Client: The target is the SgrAlc control protein from Pseudomonadota, possibly just one domain of it: MGPTSNFGPVIRSLRQRQRWSQERLAELANLNRTYVGEIERGDVVPSLLTAHKLAVALQTPLSVLIARCEHRATACGSGKPAGN

The starting design is a 90-residue minibinder: SEEKLNEVVERLKERYKEAEKKVKDKKVKESIKIIPKLIELVKAIKNPSVKRMFAINLVTPSPDTPEALKKVIESIVDPKDVEFLYSESQ

Predicted structure:
Amino acid sequence: MGPTSNFGPVIRSLRQRQRWSQERLAELANLNRTYVGEIERGDVVPSLLTAHKLAVALQTPLSVLIARCEHRATACGSGKPAGN
Amino acid sequence: SEEKLNEVVERLKERYKEAEKKVKDKKVKESIKIIPKLIELVKAIKNPSVKRMFAINLVTPSPDTPEALKKVIESIVDPKDVEFLYSESQ
Repeated sequence: MGPTSNFGPVIRSLRQRQRWSQERLAELANLNRTYVGEIERGDVVPSLLTAHKLAVALQTPLSVLIARCEHRATACGSGKPAGN
Repeated sequence: SEEKLNEVVERLKERYKEAEKKVKDKKVKESIKIIPKLIELVKAIKNPSVKRMFAINLVTPSPDTPEALKKVIESIVDPKDVEFLYSESQ
């Protein structure tokens, strides 16, 4: 599990909430569609500027994206609770 | 260590501020101007693995990074800092 495992899923979740295709997100962020797919799968780590472009396109502050990455890292590190 | 990680991130912030002063291209200058603000967000990260992930993003140009900006990143990034960031990624 590398340091990039949480960013892609956060981006994908936000895109899916908007019901956008990867192509639509790429258009709004001025990015290549294939690159957006690679980011979401965790195949590549985007630059901080690319992360900022994605945040703007998703109408979500980059600070919120970072907080979600931290939350996912905490949940992942603790294992999956069964609930109680 | 987290202290060394914070030193690397702070050093990068200062180098980006200096680079912004030297750049004449308005588009590149605007891009560089944002980076110190984004670095403040990285410094505020409490989870070390997440903080390191975003710190690596400061030294890693993306395929969509304009060539002129890529050259700026290459000019300010210390190879020892890159080595440190990637060695801690395990």

Where do they meet?

Consultant: The binder's second and third helices cover a largely nonpolar target patch including F7, L48, L49, L62 and I66. Target E70 lies at one edge, and the target loop from V45 to S47 at another. All structures and effects here are computed, not measured. Each variant is compared with the incumbent, the best design so far.

Client: Explain what S to A at position 62 does to binding.

Consultant: It leaves predicted binding about unchanged. This binder loop residue trades a hydrogen bond to target S47 for simple contact, so the hydroxyl seems dispensable. The starting design stays.

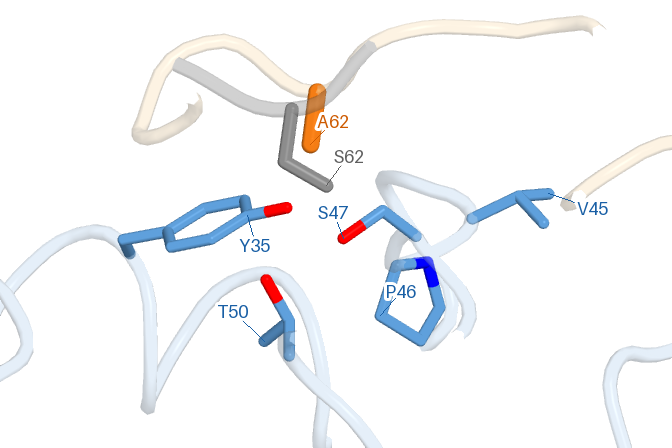
S to A at position 62 near target Y35, S47 and T50, with the old side chain gray, the new one orange and target residues blue. Dashes in these pictures mark polar contacts in a single prediction; the description keeps to bonds found in a majority of the models.

Client: What does L to D at position 69 do?

Consultant: It strengthens predicted binding and makes a new incumbent. The leucine, in the fourth helix, touches target L49, while aspartate has no steady partner. Binder N57 shifts its hydrogen bonding from the backbone of target P46 to that of L48, so the benefit may be indirect.

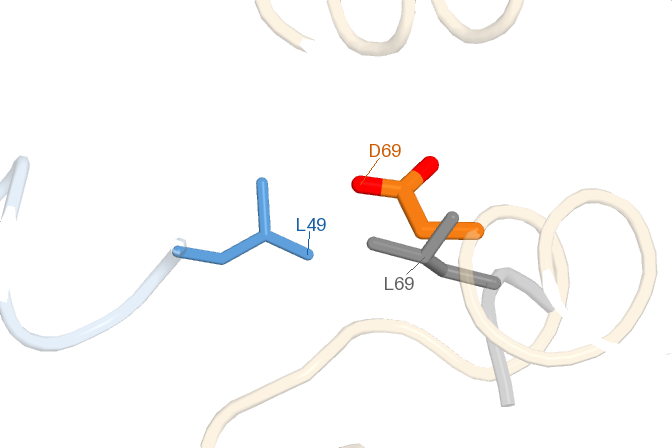
L to D at position 69, with target L49.

Client: Does S to G at position 62 strengthen or weaken the complex?

Consultant: Neither, in the prediction, so the serine stays. It now hydrogen-bonds to target Y35, S47 and T50, whereas glycine only grazes S47. Binder I34 picks up target L49, perhaps compensating.

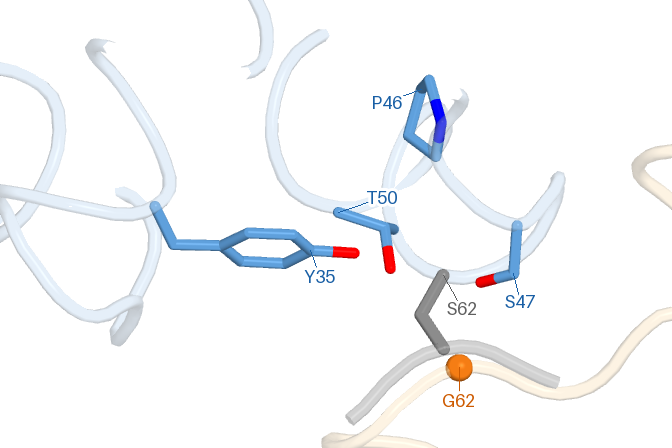
S to G at position 62, with target Y35, S47 and T50.

Client: With S to M at position 62 and D to Y at position 64, does the binder hold on any differently?

Consultant: Not really; the modelled hold is similar, and neither swap is kept. Methionine lies along target V45, P46 and S47. Tyrosine exchanges a hydrogen bond to target T50 and a salt bridge to K53 for contact with Y35 and V44. Nonpolar contact seems to offset the lost polar bonds.

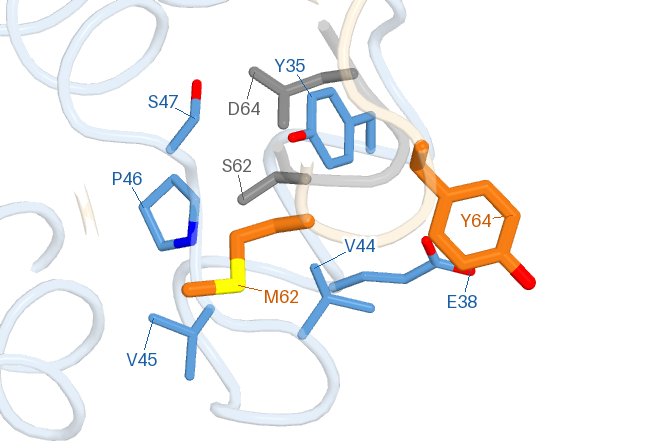
S to M at position 62 and D to Y at position 64 near target Y35, V44 and S47, with the old binder laid onto the new pose.

Client: Classify S to N at position 62: enhancing, neutral or detrimental?

Consultant: Detrimental to predicted affinity, and it is dropped. No reliable bound arrangement emerges. Losing serine's hydrogen bonds is an unlikely explanation, since alanine and glycine are tolerated, so the cause is unclear.

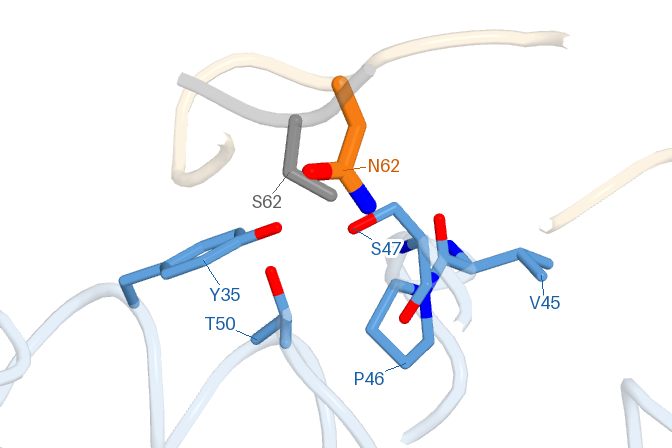
S to N at position 62 near target Y35, S47 and T50, with the variant laid onto the earlier design's pose.

Client: Does F to L at position 54 weaken or strengthen the association?

Consultant: It is predicted to weaken it, so phenylalanine stays. The ring, on the third helix, sits among target T4, L48, I66 and C69. With leucine the binder's placement is uncertain, possibly because a smaller side chain underfills that space.

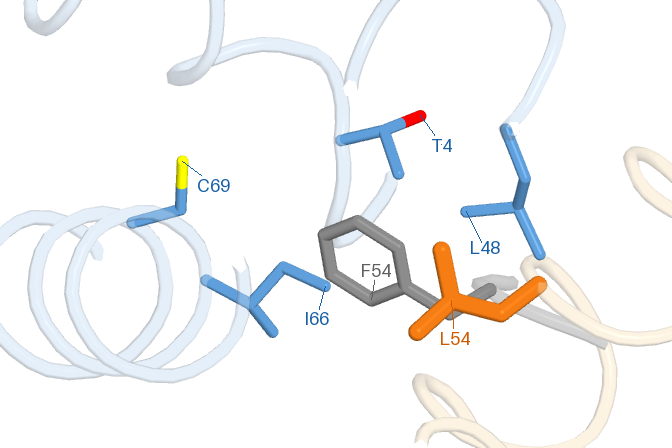
F to L at position 54, with target T4, L48, I66 and C69.

Client: Explain the effect of V to A at position 42.

Consultant: It greatly impairs predicted binding and is discarded. This second-helix valine only brushes target L48, yet alanine leaves no trustworthy pose. So faint a contact doesn't explain the loss; valine may support the binder's own fold.

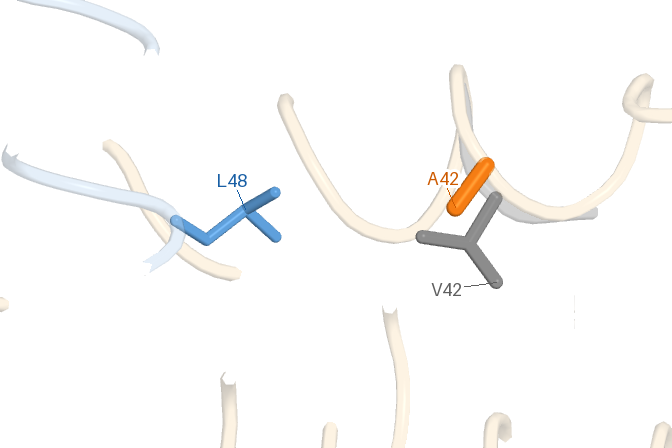
V to A at position 42, with target L48.

Client: What does T to V at position 60 do?

Consultant: It strengthens computed binding and joins the incumbent. Threonine, in a binder loop, grazes target S47, while valine lightly reaches V45 and P46 too. A methyl in place of the hydroxyl plausibly suits those nonpolar neighbours. Binder I45 also gains contact with target E70.

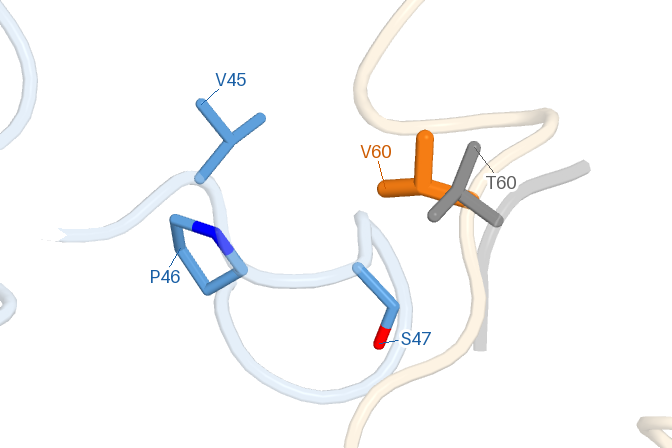
T to V at position 60, with target V45, P46 and S47.

Client: Does L to D at position 38 strengthen or weaken the complex?

Consultant: It weakens the modelled complex sharply, so leucine stays. From the second helix it rests against target L48 and L49, and with aspartate no dependable pose appears. In this design, a charge beside those leucines is probably too costly.

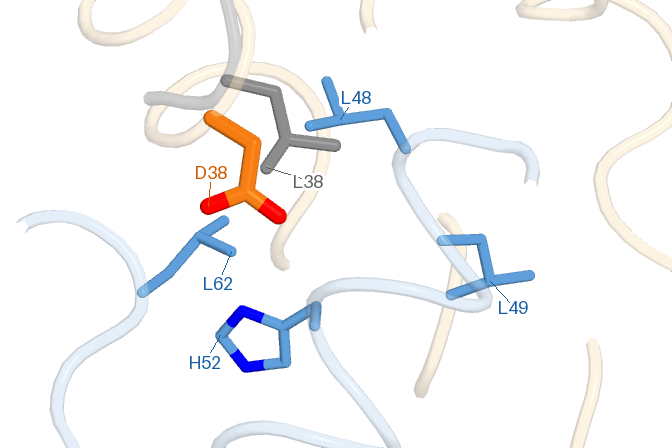
L to D at position 38, with target L48, L49, H52 and L62.

Client: With V to Y at position 50 and T to Q at position 65, does the hold change?

Consultant: Yes, it is predicted to loosen greatly, and both are dropped. Tyrosine, on the third helix, meets target E70 as valine does, and glutamine leans on target L49, which the loop threonine only skims. But binder F54 loses target C69, and binder N57 loses its packing against target L48. Added bulk may unseat the helix, though neither swap can be blamed alone.

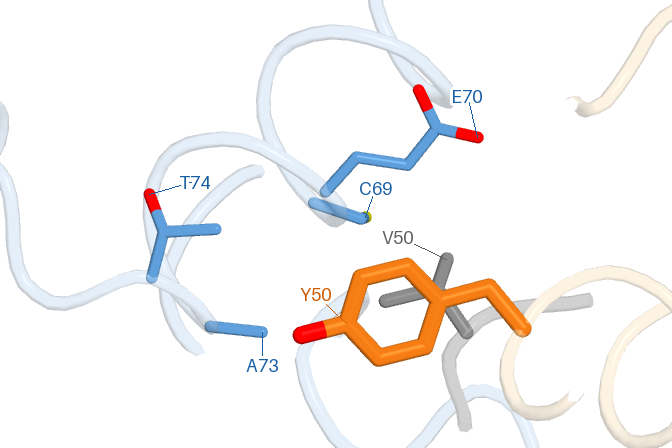
V to Y at position 50, with target C69, E70 and A73.

Client: Is N to M at position 57 enhancing, neutral or detrimental?

Consultant: Strongly enhancing for predicted affinity, and this variant becomes the incumbent. The third-helix asparagine touches target L48 and hydrogen-bonds to the backbone of P46. Methionine gives up that bond, keeps the backbone-to-backbone bond with L48, and spreads across target F7, P46, S47 and L48. A long, flexible, nonpolar side chain apparently fills this spot better. Binder M53 also reaches target F7, and binder L38 shifts from target L49 to H52.

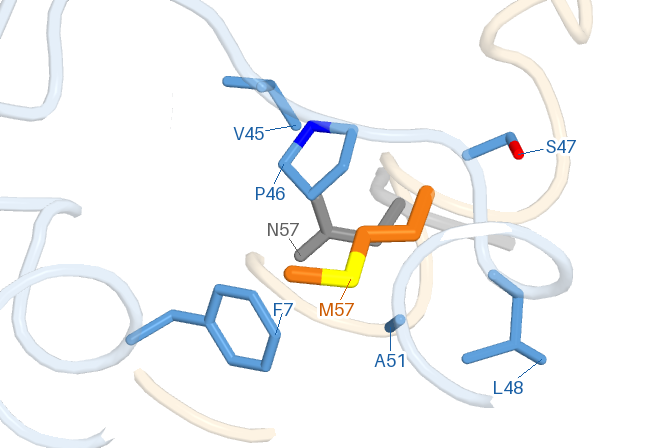
N to M at position 57, with target F7, P46, S47 and L48.

Client: Do S to D at position 31 and P to V at position 36 weaken or strengthen the association?

Consultant: They strengthen it in the prediction, and both are carried forward. Position 31 touches target L49 before and after, position 36 has no steady partner, and binder I56 gains target V45. Removing a proline could steady the second helix, but the swaps come together, so neither gets the credit.

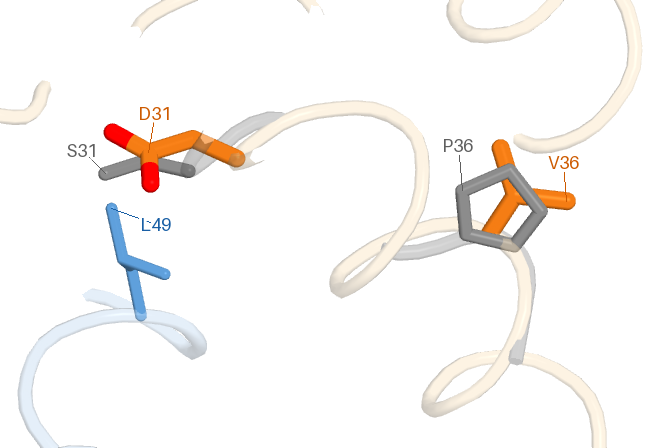
S to D at position 31 and P to V at position 36, with target L49.

Client: Explain what F to H at position 54 does.

Consultant: It impairs predicted binding and is not kept. Histidine retains target I66 and C69 but loses F7. Taken with the leucine variant, this suggests the position needs a large nonpolar ring.

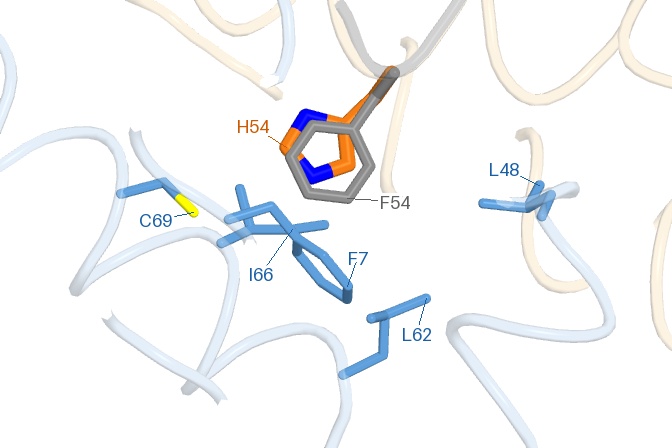
F to H at position 54, with target F7, I66 and C69.

Client: What does V to A at position 60 do?

Consultant: It weakens computed binding, so valine stays. Valine now sits snugly against target V45, P46 and S47, which alanine scarcely reaches. Together with threonine's result, that suggests both size and nonpolar character matter.

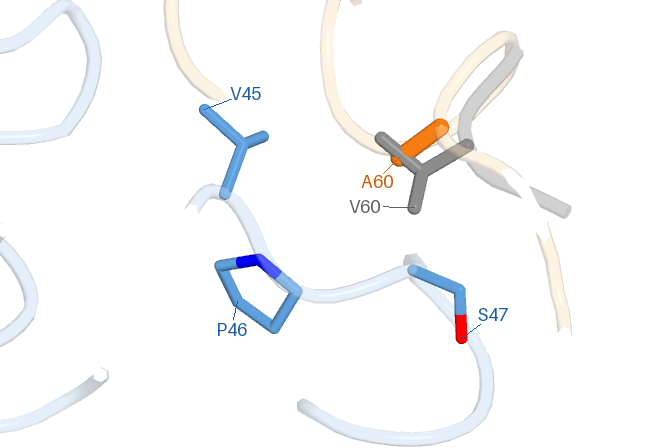
V to A at position 60, with target V45, P46 and S47.

Client: Do S to A at position 49 and D to L at position 69 strengthen or weaken the complex?

Consultant: They are predicted to do neither, and the incumbent stands. Alanine, on the third helix, loses a faint contact with target T4, and the restored leucine just brushes target L49. Aspartate's earlier advantage may depend on context, though the paired swap blurs the comparison.

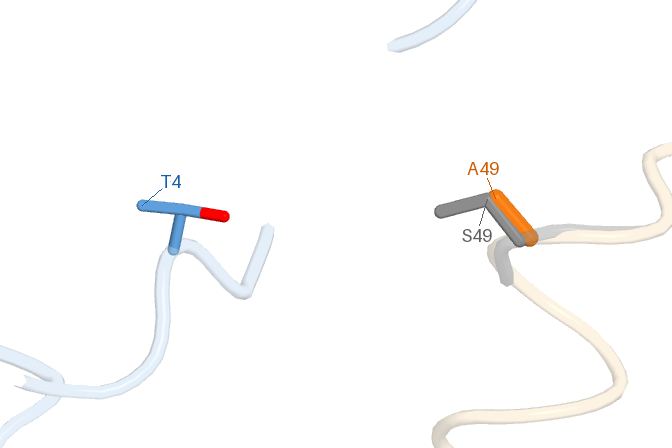
S to A at position 49, with target T4.

Client: If we put L to D at position 38 into this incumbent, does it hold differently?

Consultant: Not really; the predicted hold is about the same, and leucine stays. Leucine now contacts target L48, H52 and L62. Aspartate keeps L48 and L62 and hydrogen-bonds to H52. That polar partner, or the firmer interface elsewhere, may explain why a previously damaging swap is tolerated.

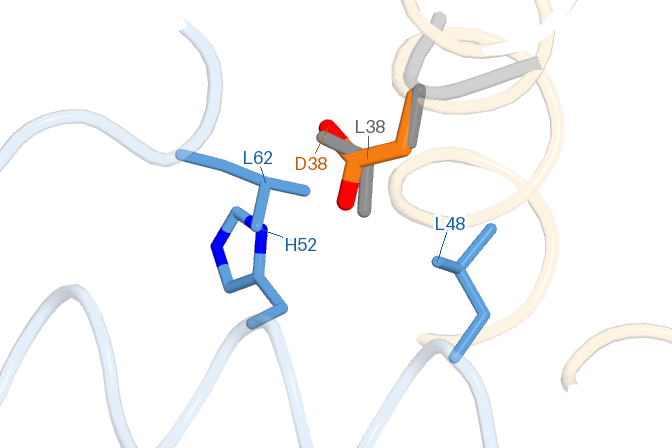
L to D at position 38, with target L48, H52 and L62.

Client: Classify L to D at position 38 combined with S to A at position 49.

Consultant: Neutral for predicted affinity, so neither is adopted. Aspartate again hydrogen-bonds to target H52, and alanine again gives up the light touch on target T4, which appears to matter little.

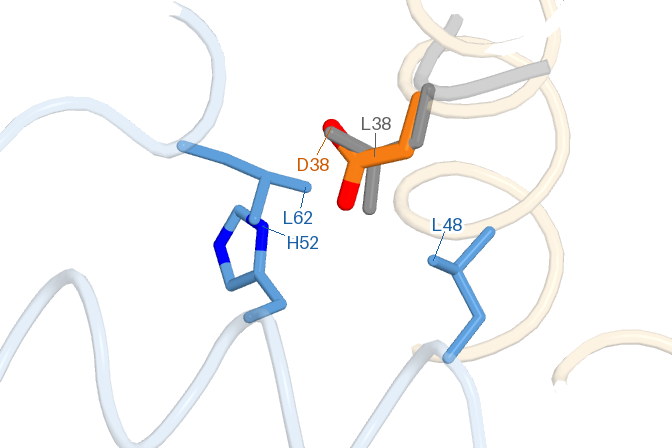
L to D at position 38, from the paired variant, with target L48, H52 and L62.

Client: Do L to I at position 41 and V to T at position 50 weaken or strengthen the association?

Consultant: They weaken the modelled association and are dropped. On the second helix, isoleucine keeps target S63 but loses L62 and I66. Threonine keeps target E70 but loses C69, and binder K46 loses its backbone hydrogen bond to target E70. Altered branching, added polarity or both could be responsible.

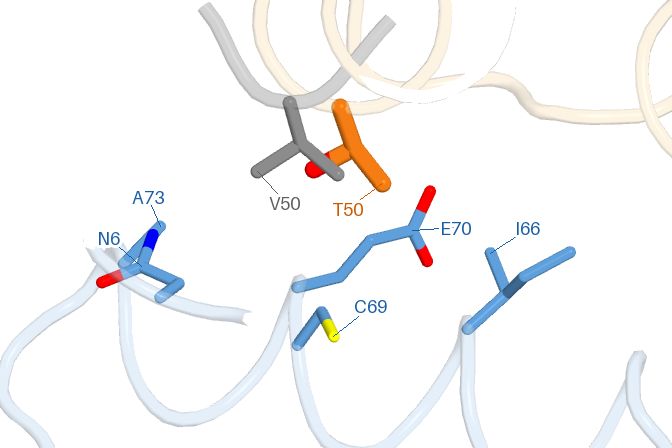
V to T at position 50, with target I66, C69 and E70.

Client: Explain what S to G at position 75 does.

Consultant: It leaves predicted binding essentially unchanged, and serine stays. Neither residue makes steady target contact from this spot in the fourth helix.

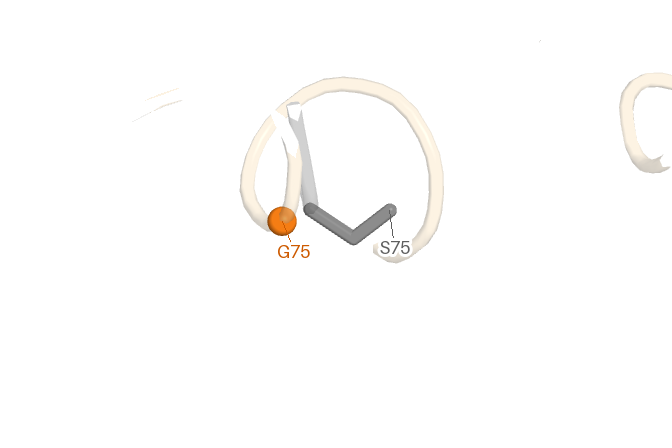
S to G at position 75, with no target residue close enough to draw.

Client: Which design is best overall?

Consultant: The one carrying S to D at position 31, P to V at position 36, N to M at position 57, T to V at position 60 and L to D at position 69. It is predicted to bind far better than the starting design, with a confidently modelled interface.

Its sequence is: SEEKLNEVVERLKERYKEAEKKVKDKKVKEDIKIIVKLIELVKAIKNPSVKRMFAIMLVVPSPDTPEADKKVIESIVDPKDVEFLYSESQ

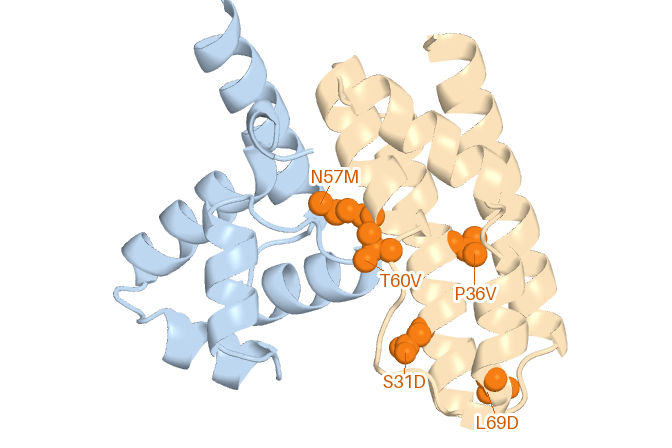
The whole final complex, with the target pale blue, the binder pale orange and side chains that differ from the start as orange spheres.

Client: So what does this target want from a binder?

Consultant: The predictions favor well-fitted nonpolar side chains. That means methionine at binder position 57 against target F7 and L48, phenylalanine at 54 against target F7, I66 and C69, and valine at 60 against the target's V45 loop. They also favor keeping binder V42 and, on evidence from paired swaps only, L41 and V50. The backbone at binder K46 and N47 hydrogen-bonds to target E70 at the edge.

They disfavor shrinking position 42, 54 or 60, making 54 or 60 more polar, and placing asparagine at the otherwise tolerant position 62. Leucine is the safer choice at 38, where aspartate is tolerated only in the later design, with target H52 as its partner.